# Redesigning a minibinder for a RimI-like acetylase

The target is a ribosomal protein S18 acetylase RimI-like enzyme from Actinomycetota.

Target sequence: MSAPAAVTVRAVRPEDHARLGEIGAASYLDSGLLAFGESDWYAGELRDVARRAREATVLVAVGPDGAVLGGVTYVPAHDHPYAEVAQEGEAEFRMLAVAAEARGQGAGAALVRAVIDRARADGRTALVLSTQPVATASHRLYERLGFLRAPGRDWAPVPEVTLLGYELRLSD

Starting binder sequence: MEIEEVADSPFVKEANAVWAFELDGEEYYLAIKDGKLYIYDGEEWVVLDEEDIEELEEKLEERIRKMFRRFLRYWRRRFLGEE

Folding the sequences together gives this model.
């Protein structure tokens, strides 16, 4: 078996916007993460990569043939409009998604490692996120990369769903 | 009021965007439909005016307020031509 082709991570480009938007929305819809399905506001937020790229840092994972495999949104500070659980001195990431057909190539891990690198470069004390309990593959990924449960960051953006907080300390 | 019942309604299925949040232990629902912003009052969807928006924003806890502001920005940008 050949080694997995190299996955690279880079900033999103205008030509990636439509494909990344499809990957994000499909991933969340297929995983049952959008209570209102296609009408869910979050589906629109996932698709609007152009706006998100202007207001935050959006990274994509690409395969050796240049195909977009997935993406993530890095939020550098707690007072950023996209921040949900970050506190002063912390960075956050959101909207991690990998195309179903691209799973098993390490794209998710590559994206999260790139966000960790950015948070360190920005001098942040921690990198944080919140995620739904049912996103079990994401929980395992975060734990493998050294994130710990942070129950004090748990919160309920919608009725009956509590998002679980995770944090990775970056300070020495 | 249950999020599943609201999600199944004809109004929500036809809406451009729907968002749910908690305020004071109660569930609230906002929707954008045909360029207008609505809130569900427990029986029907009512158009929000500017004063209603300001009042709601002041009552929300910080984390929900940030999301509310993003939802309003989405509405204004996509449906009111403010971008």

All structures and outcomes here are computed predictions, judged at the binding interface rather than measured.

1. What happens when the binder takes aspartate in place of Asn16 and alanine in place of Glu27? Asn16 only grazes the target's Ser39, while Glu27 rests against the target's Pro159, near Glu160. The design ranks better than the start and becomes the reference, the base for further replacements. Ala27 keeps the proline contact, and the binder's Lys66 gains a hydrogen bond to the target backbone at Ala83. Removing a negative charge beside Glu160 probably helps, though Asp16 may contribute.

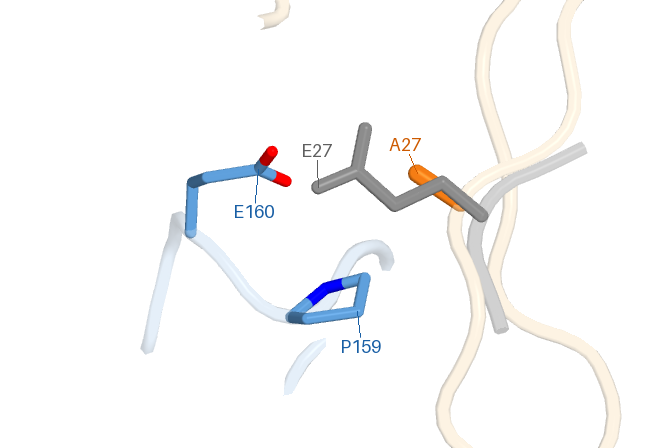
Alanine in place of Glu27 near the target's Pro159 and Glu160, with the old side chain gray, the new one orange and target residues blue. These views use one predicted model apiece and draw its polar contacts as dashes; some don't hold up in repeat predictions, and the text doesn't count them.

2. How does the binder fare with serine in place of Glu2 and phenylalanine in place of Trp19? Glu2 brushes the target's Glu160, and Trp19 lies against its Trp41. The pair is expected to enhance affinity and joins the reference. Phe19 still meets Trp41, and the binder's Arg70 gains a salt bridge to the target's Glu84. Shedding more acid near Glu160 is a plausible reason, but the replacements cannot be separated.

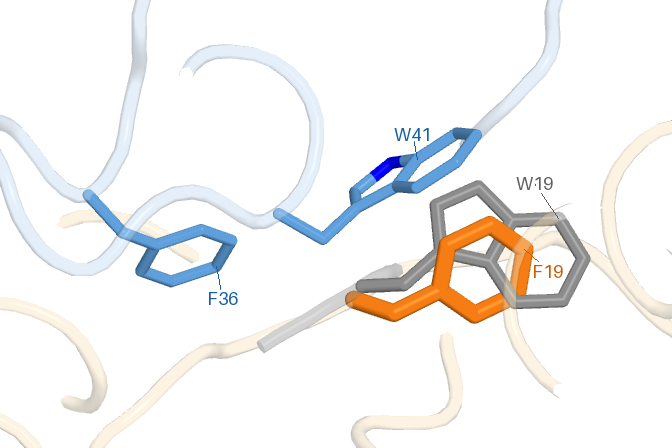
Phenylalanine in place of Trp19, with the target's Phe36 and Trp41.

3. What about leucine in place of Ile3, tryptophan in place of Phe19 and lysine in place of Glu43? Ile3 touches the target's Phe36, Val158 and Glu160, Phe19 touches its Trp41, and Glu43 has no lasting contact. The ranking hardly moves, so the reference stands. Leu3 trades Val158 for the target's Ala35, and Trp19 stays on Trp41. Similar hydrophobic side chains seem to do similar work here.

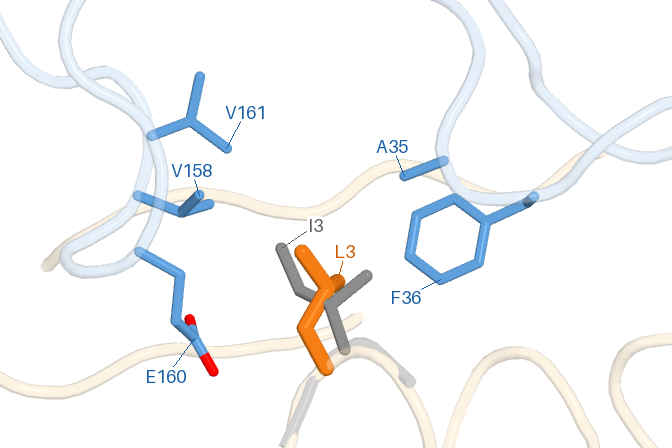
Leucine in place of Ile3, with the target's Ala35, Phe36, Val158 and Glu160.

4. Does it matter if the binder has lysine in place of Glu4 and phenylalanine in place of Tyr74? Glu4 makes no regular contact, and Tyr74 sits against the target's Gly44. The calculation favors this design, and both replacements carry forward. Phe74 reaches the target's Trp41 as well as Gly44, perhaps settling more easily without the hydroxyl. Lys4 has no steady partner, though its charge could suit this acidic target.

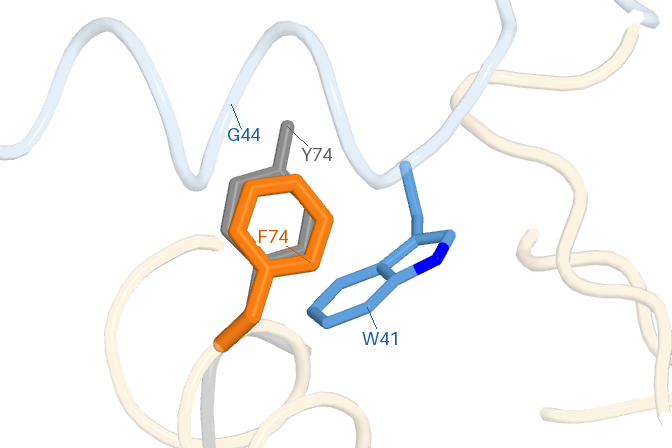
Phenylalanine in place of Tyr74, beside the target's Trp41 and Gly44.

5. What comes of alanine in place of Glu22, leucine in place of Tyr40 and tyrosine in place of Arg77? Glu22 forms a backbone hydrogen bond with the target's Pro157 and touches Val158 and Pro159, while Tyr40 has no steady contact. Arg77 pairs with the target's Asp48 but lies near its Arg51 and Arg54. The result is a predicted gain, and the new reference. Ala22 preserves the old contacts, Leu40 adds none, and Tyr77 leans on Arg51. Relief from like charges may outweigh the lost salt bridge.

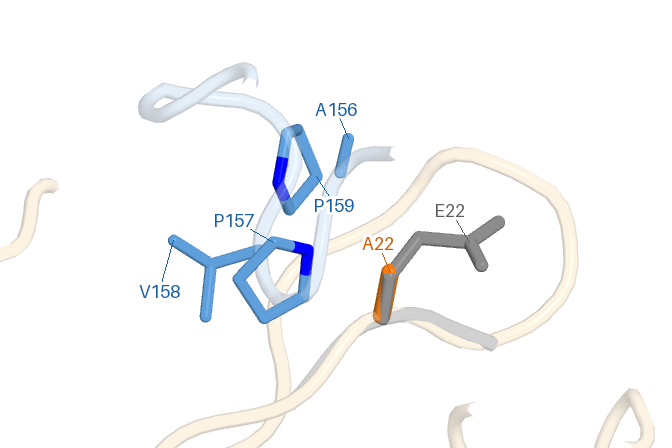
Alanine in place of Glu22, along the target's Ala156 to Pro159.

6. How do leucine in place of Ala17 and isoleucine in place of Arg63 play out? Ala17 touches the target's Trp41. Arg63 lies against the target's Glu84 and Trp155 and hydrogen-bonds to the backbone of Glu84, Arg153 and Asp154. This design ranks worse and is dropped. Ile63 retains the packing but cannot make those bonds, a likely cost. Leu17 still meets Trp41, though the binder's Phe74 no longer does.

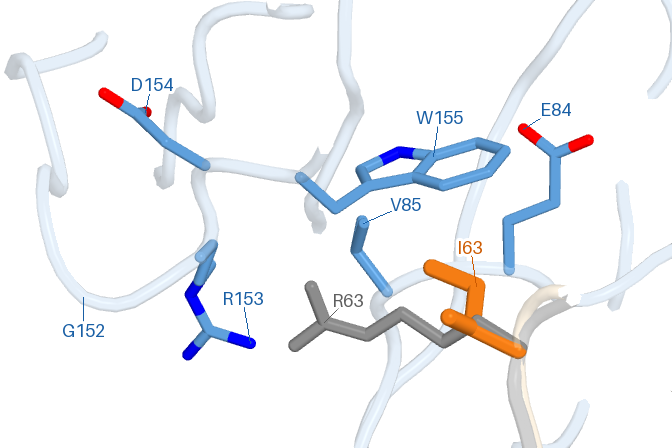
Isoleucine in place of Arg63, with the target's Glu84, Arg153, Asp154 and Trp155.

7. What follows from threonine in place of Ala17, valine in place of Ala20 and tyrosine in place of Phe71? Ala17 and Phe71 contact the target's Trp41, and Ala20 its Phe36. A large predicted loss leaves the reference unchanged. Thr17 bonds to the target backbone at Ser39 and Trp41, Val20 also reaches Val158, and Tyr71 stays on Trp41. However, the binder's last helix loses contacts with the target's Glu84, Trp155 and Pro157, so the added bulk may shift the fit.

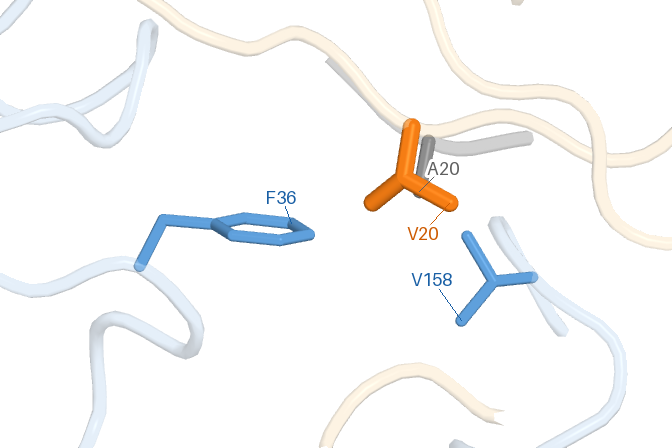
Valine in place of Ala20, with the target's Phe36 and Val158.

8. What is the effect of isoleucine in place of Phe19 and aspartate in place of Phe74? Both rings touch the target's Trp41, and Phe74 also meets its Gly44. Predicted affinity is about level, and neither replacement is kept. Ile19 maintains the packing, while Asp74 hydrogen-bonds to Trp41 and forms a salt bridge with the target's Arg51. These bonds may offset the lost ring and the nearby negative charge of the target's Glu45.

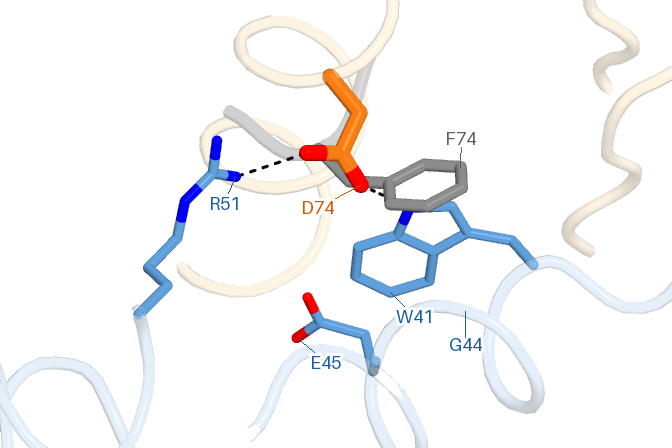
Aspartate in place of Phe74, among the target's Trp41, Gly44, Glu45 and Arg51.

9. Where do phenylalanine in place of Ile3, leucine in place of Ala22 and glutamate in place of Lys66 lead? Ile3 touches the target's Ala35 and Phe36 and has a backbone hydrogen bond with Glu160. Ala22 lines the target's Pro157 to Pro159, and Lys66 bonds to the target backbone at His78, His80 and Ala83. The calculation strongly disfavors the design, which is discarded. Phe3 loses the bond to Glu160, Leu22 adds contact with the target's Ala156, and Glu66 merely skims its Pro81. Glutamate cannot donate hydrogen bonds to backbone carbonyls as lysine does, which probably explains part of the drop.

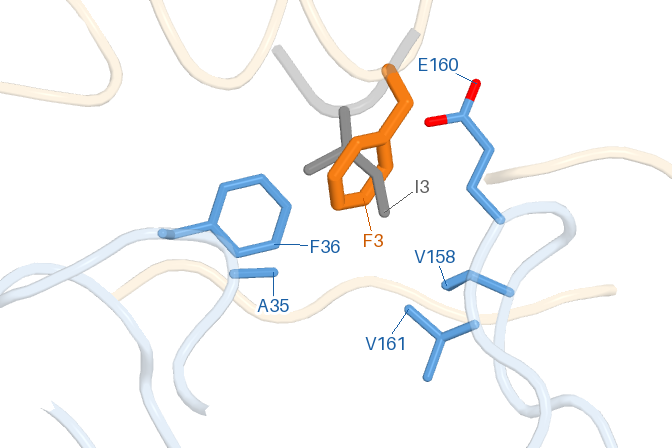
Phenylalanine in place of Ile3, with the target's Ala35, Phe36, Val158 and Glu160.

10. What changes with tryptophan in place of Phe19 and leucine in place of Ala27? Phe19 rests on the target's Trp41, and Ala27 on its Pro159. The pair is expected to reduce affinity and is set aside. Leu27 reaches the target's Val158 too, but the binder's Ala22 loses contact with Val158 and Pro159, and Ile3 loses its bond to Glu160. Trp19 keeps its partner and appeared in a neutral design earlier, so crowding by leucine is the likelier cause.

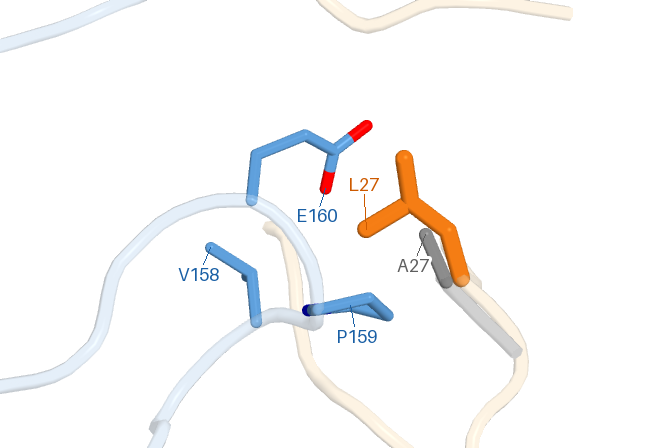
Leucine in place of Ala27, beside the target's Val158, Pro159 and Glu160.

11. How does the binder respond to tyrosine in place of Arg63 and proline in place of Lys66? Arg63 bonds to the target backbone at Glu84, Arg153 and Asp154, and Lys66 at His78, His80 and Ala83. The design ranks far worse, and the reference holds. Tyr63 only packs against the target's Trp155, and Pro66 has no stable contact. Losing both sets of bonds is the likely reason, and proline may also distort the helix.

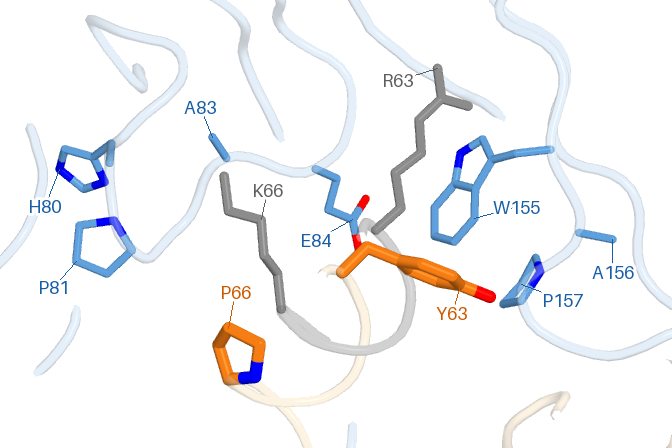
Tyrosine in place of Arg63 and proline in place of Lys66, with the target's His80, Ala83, Glu84 and Trp155.

12. And histidine in place of Ser2, with tryptophan in place of Ala27? Ser2 skims the target's Glu160, while Ala27 touches its Pro159. The predicted loss is large, so neither is kept. His2 finds no steady partner. Trp27 covers the target's Val158 and Pro159, but the binder's Ile3 again loses its bond to Glu160. As with leucine, a bulky residue at 27 seems to disturb the fit against this loop.

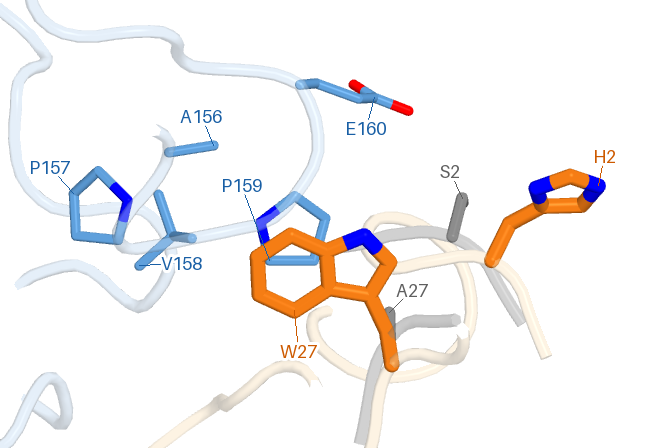
Tryptophan in place of Ala27 and histidine in place of Ser2, with the target's Ala156 to Glu160.

13. What do tyrosine in place of Phe19, alanine in place of Tyr28 and aspartate in place of Glu83 do? Phe19 contacts the target's Trp41, Tyr28 has no regular partner, and Glu83 just reaches the target's Arg51. The calculation shows no real preference, and the reference stays. Tyr19 preserves the packing. Asp83 forms a salt bridge with Arg51, which may be worth little at the binder's presumably flexible end.

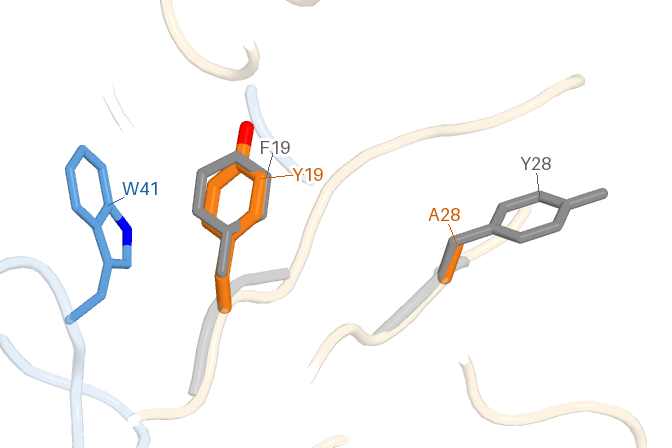
Tyrosine in place of Phe19 and alanine in place of Tyr28, with the target's Trp41.

14. What results from glutamate in place of Asp16 and valine in place of Lys66? Asp16 grazes the target's Ser39, and Lys66 bonds to the target backbone at His78, His80 and Ala83. This design is disfavored by the calculation and goes no further. Glu16 is as marginal as its predecessor, while Val66 only brushes the target's Pro81. The missing lysine bonds are the probable cause.

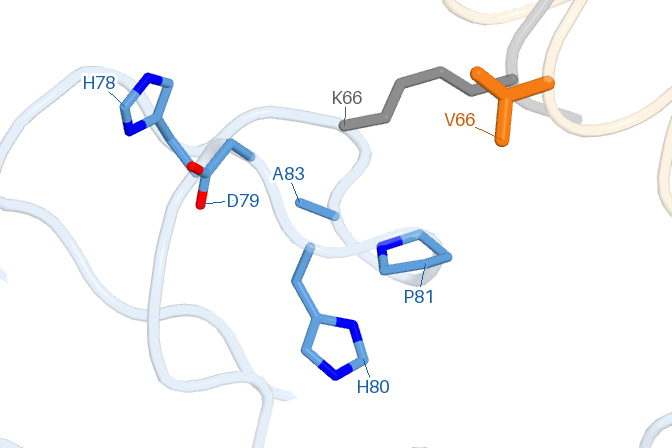
Valine in place of Lys66, with the target's His78, His80, Pro81 and Ala83.

15. How do valine in place of Gly25 and lysine in place of Glu26 compare? Both original residues make only glancing contact with the target's Pro159. The design ranks about the same and is not adopted. The new side chains remain just as peripheral, which may be why even a charge reversal matters little.

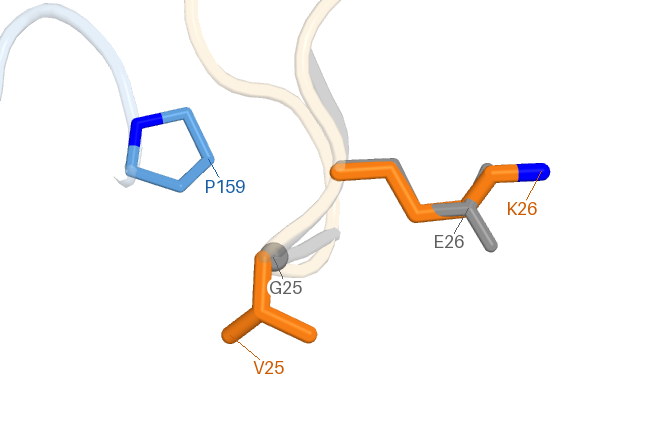
Valine in place of Gly25 and lysine in place of Glu26, near the target's Pro159.

16. What happens with tyrosine in place of Gly25 and tyrosine in place of Lys66? Gly25 skirts the target's Pro159, and Lys66 bonds to the target backbone at His78, His80 and Ala83. The design is expected to reduce affinity sharply and is dropped. Tyr25 stays peripheral, and Tyr66 lies against the target's Pro81. That packing apparently cannot replace lysine's bonds, and the binder's last helix also loses contact with the target's Trp155 and Pro157.

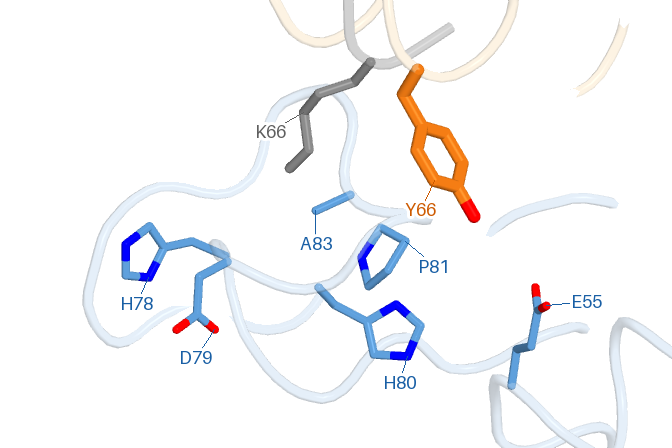
Tyrosine in place of Lys66, with the target's His78, His80, Pro81 and Ala83.

The best design overall is design 5, which ranks far better than the start and has a confidently predicted interface. It carries Ser2, Lys4, Asp16, Phe19, Ala22, Ala27, Leu40, Phe74 and Tyr77.

Final binder sequence: MSIKEVADSPFVKEADAVFAFALDGEAYYLAIKDGKLYILDGEEWVVLDEEDIEELEEKLEERIRKMFRRFLRFWRYRFLGEE

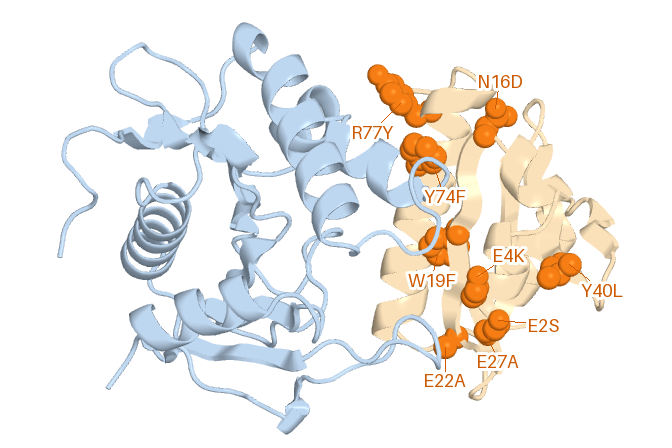
The final complex, with the target pale blue, the binder pale orange and side chains that differ from the start as orange spheres.

The predictions favor a binder that covers the target's Phe36 and Trp41 with mostly nonpolar side chains. The binder's Ile3, Val6, Ala7, Val18, Ala20 and Tyr29 meet Phe36, while Ala17, Phe19, Phe71 and Phe74 meet Trp41. Val18 also pairs its backbone with the target's Ser39 and Trp41. Position 19 appears to accept varied hydrophobic residues, whereas designs that enlarge Ala17 or Ala20 rank worse.

Along the target's Pro157 to Glu160, the calculation favors small, uncharged residues at binder positions 22 and 27, with neither acid nor bulk. Beside the target's Arg51, it favors a design with neutral tyrosine at 77 instead of arginine.

The binder's last helix seems to need long, positive side chains: Arg63 and Lys66 to bond with the target backbone, and Arg70 and Arg73 to pair with the target's Glu84 and Glu55. Although replacements always come in groups, every design that gives up Arg63 or Lys66 is a predicted loss, so the predictions favor keeping both and avoiding acidic, hydrophobic or proline substitutes.